Biochemist: Which surface of the target does this nanobody cover?

Structural biologist: A largely nonpolar helix and the loop after it, with basic residues at the rim, on a bacterial glycoside hydrolase family 65 C-terminal domain-containing protein. Nothing here is assayed: the structures and all effects on binding are computed.

Biochemist: The target sequence is: MKIRKKTFYGRGDHYNHSGYADLIITGLAGLRPRADNTVEVNPLAPARWDWFCLDNIPYHGKILTIVWDKAGTKFAKGKGLRLFSGSKEIAASASLARITGALV

The starting nanobody, numbered sequentially rather than by an antibody scheme, is: EVQLVESGGGLVQAGGSLRLSCVASGIDDDPDVLAWYRQPPGNERDWVATIIDDLTRAADSVKGRFTVSRDNAKNTLYLQMNSLEPEDTATYYCWDYDDDIWGQGTLVTVSS

Modelled complex:
């Protein structure tokens, strides 16, 4: 309950320092460093979370956003798990799972 | 006011094991997201492992050797560290993401 709201709010309040934001996002986002152009994430979330958003994730000179929206009504970005590079959707899944996309 | 206190650190031989504890006080609700971080001497703080409810994840460098767990009845977060290596030498911190509170740390030294 708290974390789905707090993920948006807490990020804005606590992550003025980019270095620590990267460490926290790696632990929650499941972002695996890769040498190729593939972005791999595997977000950790319990079944009771209806939605979350992890934004401002720096990766290889780009900014990633990870959105989970069970009903598709919270973020207006579509239902399910979605990965963005900037404003461009690069991967999606109907369920919370490991996903990959081409970095752009 | 939430406070976190780590314990269980110490000097251990390479290949040995330690279990770290993080006891939380001042909690109204059980935190959703808890984590362990470590700071090797002279380096930045690195992520070690995260637990959300009963789901866990660990950094690749410690996967298979370190296990995070929690006991909500005791308000305690654990880190079981096996097959310790000298590179695991660090001050280990627990972190409550929900409240943005860090513990004071417990030192682990792994000798070769």
């Amino acid at each position: 309950m708290k974390i789905r709201k707090k993920t948006f709010y807490g990020r804005g309040d606590h992550y003025n320092h980019s270095g620590y934001a990267d460490l926290i996002i790696t632990g929650l986002a499941g972002l695996r460093p890769r040498a190729d152009n593939t972005v791999e994430v595997n977000p950790l979330a319990p079944a009771r979370w209806d939605w979350f958003c992890l934004d401002n994730i720096p990766y290889h000179g780009k900014i990633l956003t990870i959105v989970w929206d069970k009903a598709g009504t919270k973020f207006a970005k579509g239902k399910g798990l979605r990965l963005f590079s900037g404003s461009k959707e690069i991967a999606a899944s109907a369920s919370l799972a490991r996903i990959t996309g081409a970095l752009v | 006011e939430v406070q976190l206190v780590e314990s269980g650190g110490g000097l251990v031989q390479a290949g040995g094991s330690l279990r770290l504890s993080c006891v939380a006080s001042g909690i109204d609700d059980d935190p959703d997201v808890l984590a362990w971080y470590r700071q090797p001497p002279g380096n930045e703080r690195d992520w070690v492992a995260t637990i959300i409810d009963d789901l866990t994840r660990a950094a690749d460098s410690v996967k298979g050797r370190f296990t995070v767990s929690r006991d909500n009845a005791k308000n305690t977060l654990y880190l079981q560290m096996n097959s310790l290596e000298p590179e695991d030498t660090a001050t280990y911190y627990c972190w409550d993401y929900d409240d943005d509170i860090w513990g004071q740390g417990t030192l682990v030294t792994v000798s070769s």

The best design so far serves as the template for each round. True or false: swapping in T50R, D53T, R57G and W95Y would outperform the start.

Structural biologist: False, it is predicted to underperform. In the template, Asp53 pairs with target Arg48, Arg57 hydrogen-bonds to the target's Asn42 backbone, Trp95 rests on target Ile24, and Thr50 grazes the helix. The variant has no reliable placement. Losing those polar links may matter, but no single swap can be blamed.

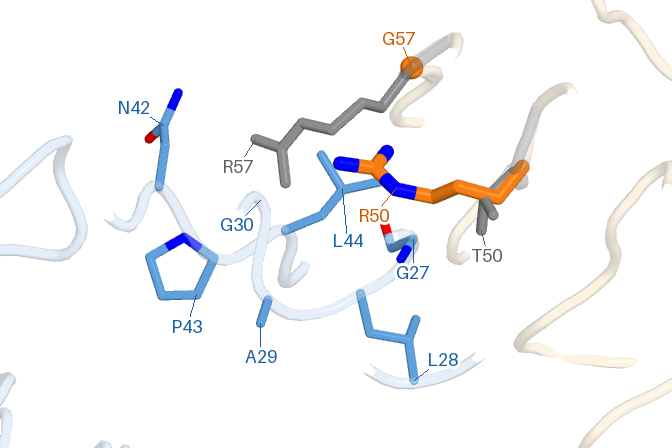
R57G and T50R overlaid on the template's pose near target Gly27, Asn42 and Leu44, with old side chains gray, new ones orange and target residues blue. In every panel, a dashed line is a polar contact in that particular model; only those that persist from model to model count as bonds in the text.

Biochemist: Is D53W with Y97W worth synthesizing for tighter binding?

Structural biologist: No, it is expected to bind worse. Binder Asp53 gives up its charge beside target Arg48, while Tyr97, which lies against target Ile24 and Leu28, grows bulkier. Either could hurt, and where the tryptophans would sit is uncertain.

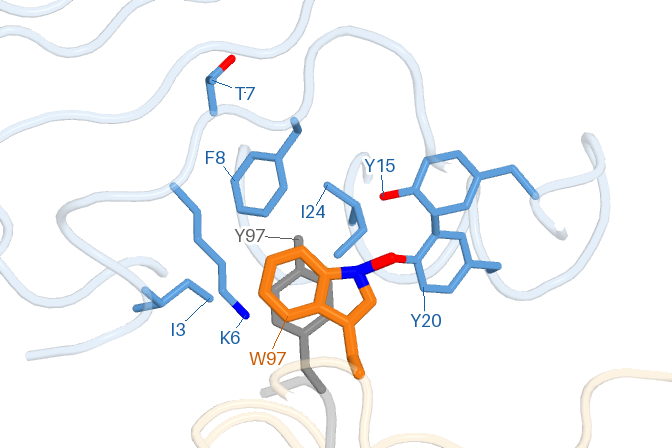
Y97W with target Phe8, Tyr20 and Ile24.

Biochemist: Rate V33I plus Y97L as positive, negative or null for affinity.

Structural biologist: Positive, by prediction, and this becomes the template. In CDR1, Ile33 keeps valine's contact with target Trp49. In CDR3, Leu97 loses tyrosine's contacts and finds no consistent partner, while binder Arg57 gains a hydrogen bond to the target's Gly27 backbone. The nanobody may seat better overall, though neither swap can take sole credit.

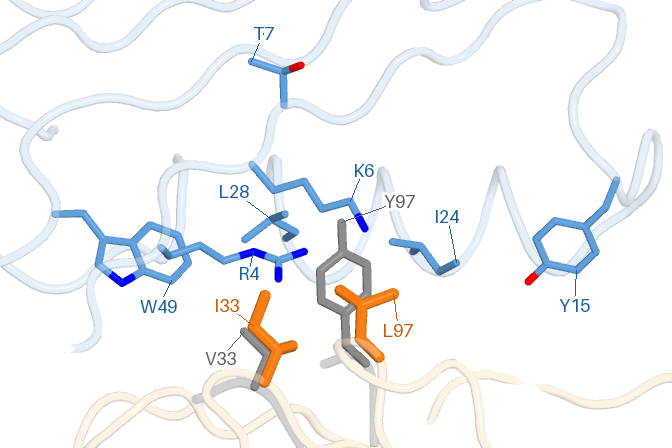
Y97L and V33I with target Ile24, Leu28 and Trp49.

Biochemist: Is the L55V variant predicted to be the better binder?

Structural biologist: No, predicted far worse. Leu55 in CDR2 spans target Leu44, Ala45 and Pro46, and with valine no dependable pose emerges. Valine is also hydrophobic, but being shorter and branched nearer the backbone, it probably cannot cover that patch.

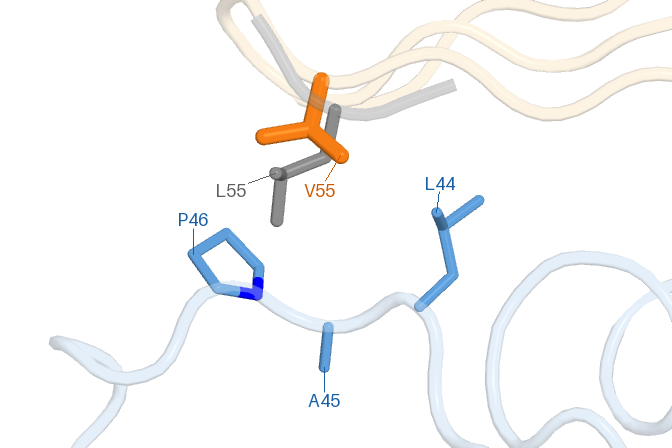
L55V with target Leu44, Ala45 and Pro46.

Biochemist: How does D100K affect the bound state?

Structural biologist: The modelled complex is stabilised, and the swap joins the template. Asp100 in CDR3 hydrogen-bonds to target Tyr15, whereas lysine only brushes it, so the contacts don't explain the gain.

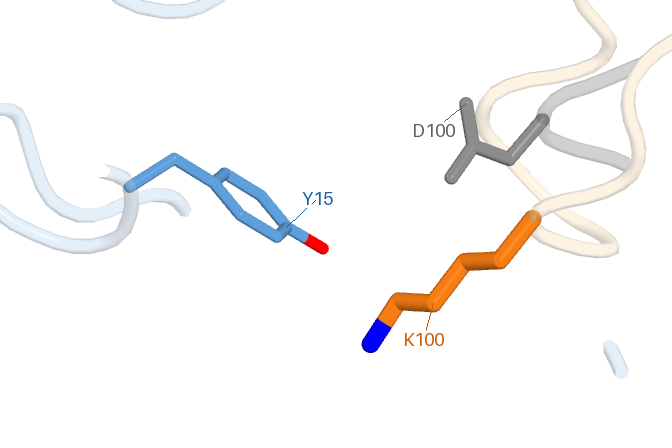
D100K beside target Tyr15.

Biochemist: How does a variant with D30E, D32G, I52R and R57E compare with the template?

Structural biologist: Its predicted affinity falls far short, and it cannot be placed reliably. Binder Asp30 only skims target Lys2, but Asp32 pairs with target Arg48, Ile52 nestles among target Leu44, Pro46 and Trp49, and Arg57 bonds to the target backbone. Removing a salt bridge, burying a charge and replacing a hydrogen-bond donor with an acceptor could all contribute.

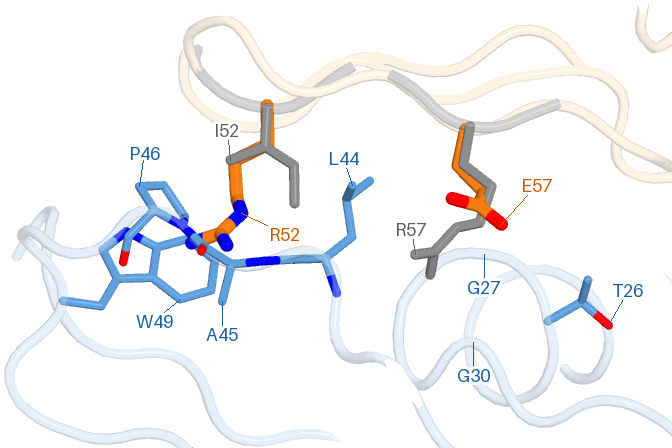
R57E and I52R overlaid on the template's pose, with target Gly27, Leu44, Pro46 and Trp49.

Biochemist: True or false: I52V would outperform the template.

Structural biologist: False, the two are predicted to tie, so the template stays. Valine reaches the same target residues, Leu44, Pro46 and Trp49, suggesting that isoleucine's extra carbon is dispensable. Nearby, binder Ile33 picks up target Leu28, while Asp32 leaves target Lys5.

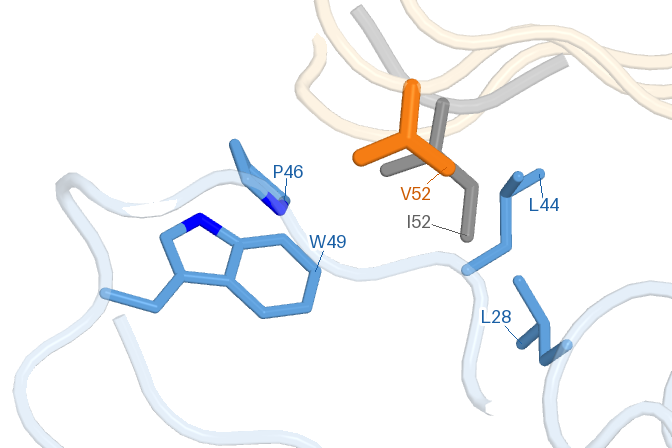
I52V with target Leu28, Leu44, Pro46 and Trp49.

Biochemist: Is W95Y worth making if I want tighter binding?

Structural biologist: Probably not; computed binding looks unchanged, and Trp95 stays. Tyrosine settles against target Leu23, which tryptophan hardly reaches, but either aromatic seems adequate at this CDR3 position.

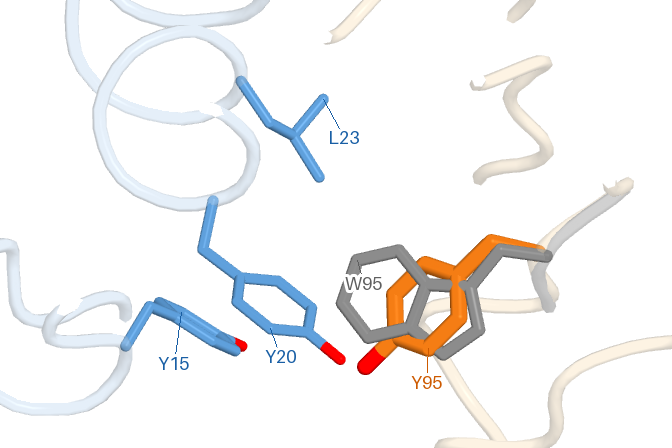
W95Y with target Tyr15, Tyr20 and Leu23.

Biochemist: Is D98S positive, negative or null for affinity?

Structural biologist: Null, the prediction suggests, so it isn't kept. Neither aspartate nor serine at this CDR3 position holds a lasting target contact in this template, which may explain the indifference.

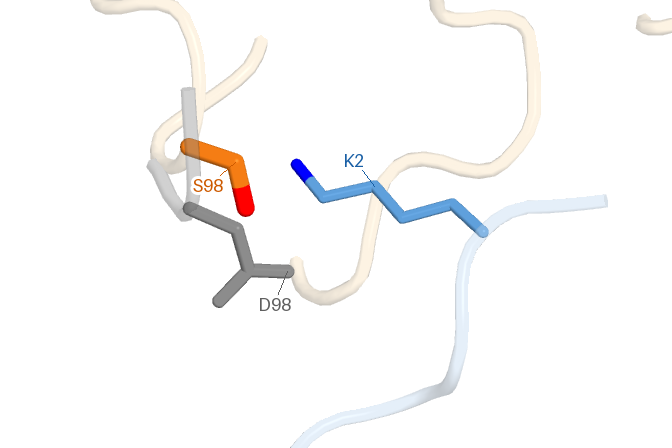
D98S with target Lys2.

Biochemist: Do D30R, P31D, I52V and D54T together give a better predicted binder?

Structural biologist: Yes, predicted better, and all four enter the template. Where binder Pro31 has no regular partner, Asp31 forms a salt bridge with target Arg48, a hydrogen bond to target Trp49 and a backbone hydrogen bond with target Arg4. Binder Asp32 switches its salt bridge from Arg48 to Arg4.

Arg30 lies against that same Arg48 despite their like charges, Val52 retains target Pro46 and Trp49 but loses Leu44, and position 54 stays out of contact. An acid among the target's arginines makes Asp31 an attractive explanation, but it isn't tested alone.

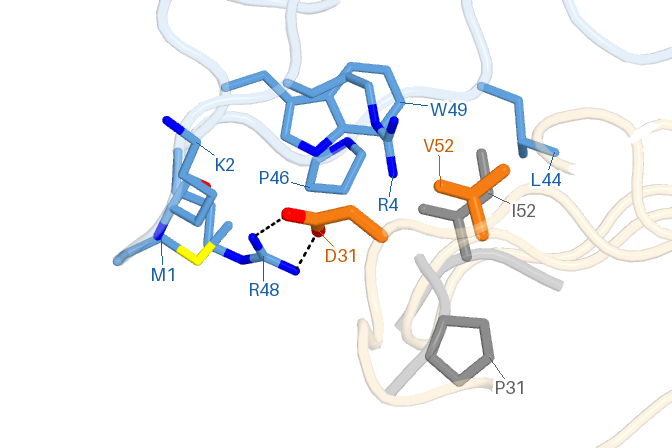
I52V and P31D with target Arg4, Pro46, Arg48 and Trp49.

Biochemist: What does D53L do to the bound state?

Structural biologist: It is predicted to destabilise it severely, leaving no trustworthy pose. Asp53 in CDR2 forms a salt bridge with target Arg48. Leucine has a similar shape but no charge, so the carboxylate is probably what counts.

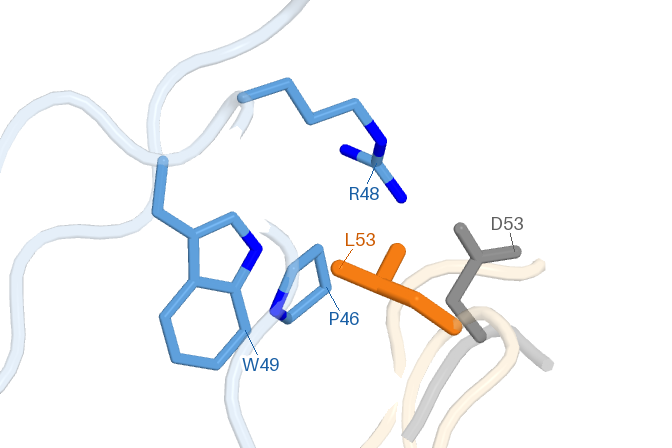
D53L overlaid on the template's pose, with target Pro46, Arg48 and Trp49.

Biochemist: How does R57S compare with the template in affinity?

Structural biologist: It is expected to fall far short. Arg57 in CDR2 hydrogen-bonds to the backbone of target Gly27 and Asn42 and lies along Leu44, linking helix and loop. The serine variant has no clear placement, and its side chain is presumably too short to bridge them.

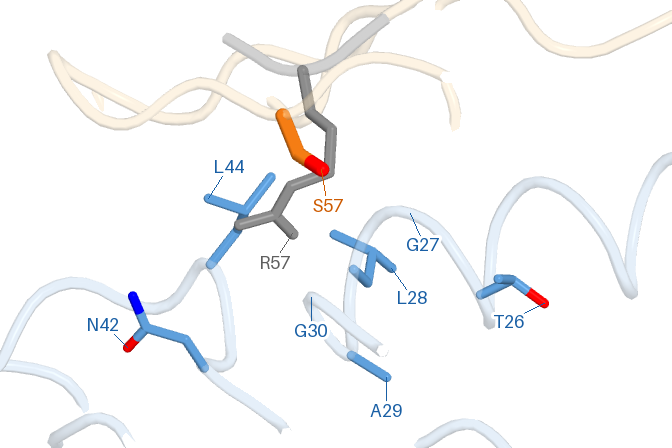
R57S with target Gly27, Asn42 and Leu44.

Biochemist: True or false: L55N would beat the template.

Structural biologist: False, it is predicted to underperform badly. Binder Asn55 still touches target Leu44 and even hydrogen-bonds to its backbone, but loses leucine's contacts with target Ala45 and Pro46. A new hydrogen bond apparently cannot replace that nonpolar coverage.

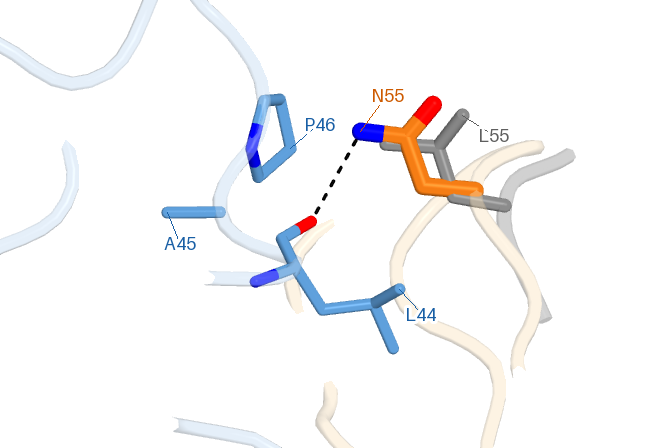
L55N with target Leu44, Ala45 and Pro46.

Biochemist: Would R30D be worth synthesizing for a tighter hold?

Structural biologist: Probably not; predicted binding is about the same, so Arg30 remains. Aspartate removes the like-charge pairing with target Arg48 but scarcely touches it, and binder Asp32 and Asp98 lose salt bridges to target Arg4. The effects may cancel.

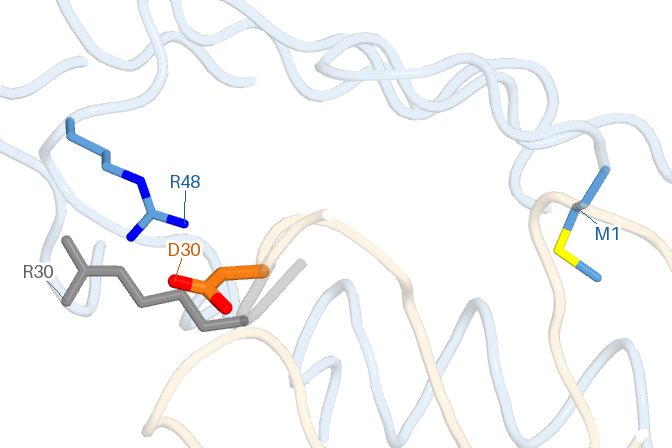
R30D with target Met1 and Arg48.

Biochemist: How do you rate R30L, D31E, T50S and L55F together?

Structural biologist: Strongly negative for predicted affinity, with the pose unresolved. The swaps alter binder Arg30 beside target Arg48, Asp31's polar network, Thr50's packing against target Leu23 and Leu44, and Leu55's fit on the loop. Glutamate may be too long or phenylalanine too bulky, but their effects can't be separated.

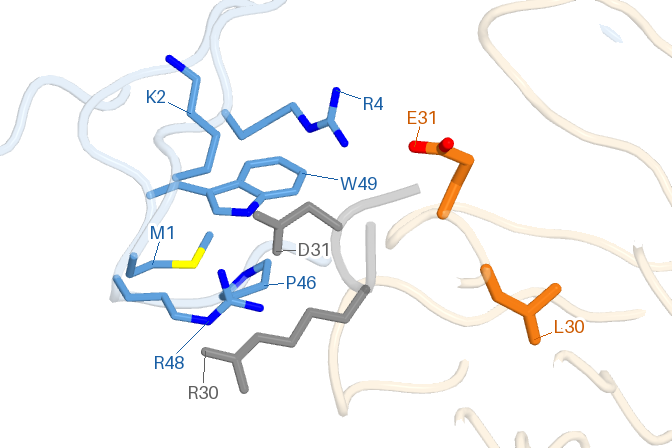
D31E and R30L overlaid on the template's pose, with target Arg4, Arg48 and Trp49.

Biochemist: Is D53N with K100R predicted to bind better?

Structural biologist: No, predicted far worse, with no convincing placement. Binder Lys100 has no stable target contact, whereas Asp53 pairs with target Arg48. Neutralising that acid is the likelier cause, in line with D53L, though K100R could contribute.

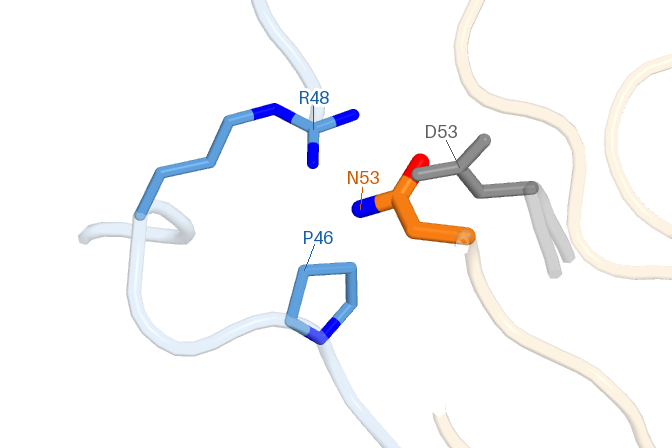
D53N with target Pro46 and Arg48.

Biochemist: How would you characterise the impact of R30L with R57P on the bound state?

Structural biologist: The modelled complex is greatly destabilised and its geometry uncertain. Binder Arg30, beside target Arg48, tolerates aspartate, so suspicion falls on position 57. Proline cannot donate arginine's hydrogen bonds to target Gly27 and Asn42, and may also distort the binder's backbone.

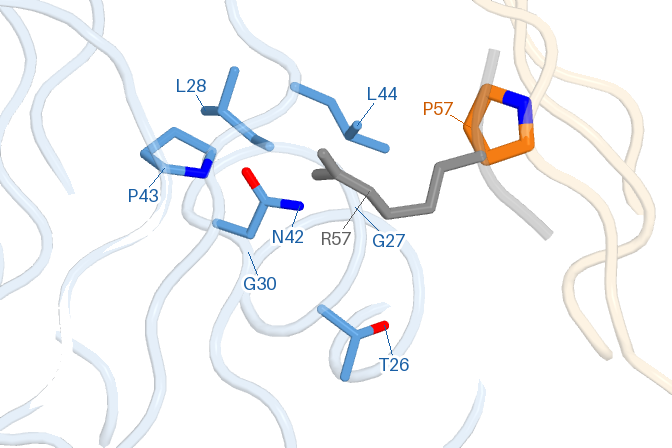
R57P with target Gly27, Asn42 and Leu44.

Biochemist: Which design comes out best overall?

Structural biologist: The template carrying D30R, P31D, V33I, I52V, D54T, Y97L and D100K. It is predicted to bind far better than the start, with moderate confidence in the interface. Its sequence is: EVQLVESGGGLVQAGGSLRLSCVASGIDDRDDILAWYRQPPGNERDWVATIVDTLTRAADSVKGRFTVSRDNAKNTLYLQMNSLEPEDTATYYCWDLDDKIWGQGTLVTVSS

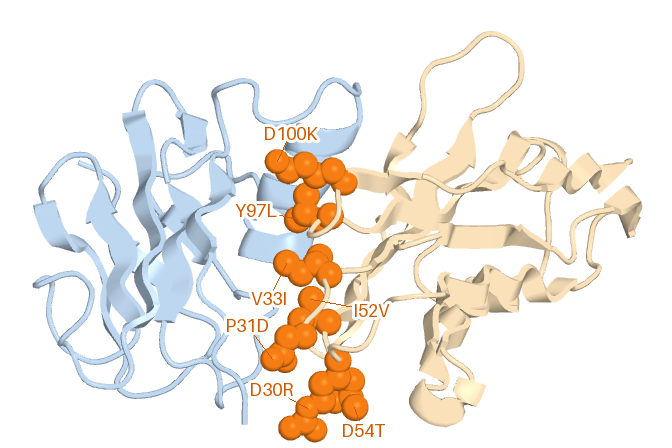
The whole final complex, with the target pale blue, the binder pale orange and side chains that differ from the start as orange spheres.

Biochemist: So what does this target want from a binder?

Structural biologist: The predictions most clearly favor three features of CDR2: an acid at 53 for target Arg48, leucine at 55 across target Leu44 to Pro46, and arginine at 57 for the backbone of target Gly27 and Asn42. Beside them, position 52 accepts isoleucine or valine.

With less direct support, they favor CDR1 aspartates at 29, 31 and 32 facing the target's Arg4 and Arg48, and aliphatic side chains at 33 and 97, which both meet target Phe8 in the final complex. Framework Tyr37 and Trp47 cover the target helix, though no swap tests them.

They argue against neutralising binder Asp53, shortening Leu55 or making it polar, and replacing Arg57 with a side chain that lacks its reach and hydrogen-bond donors.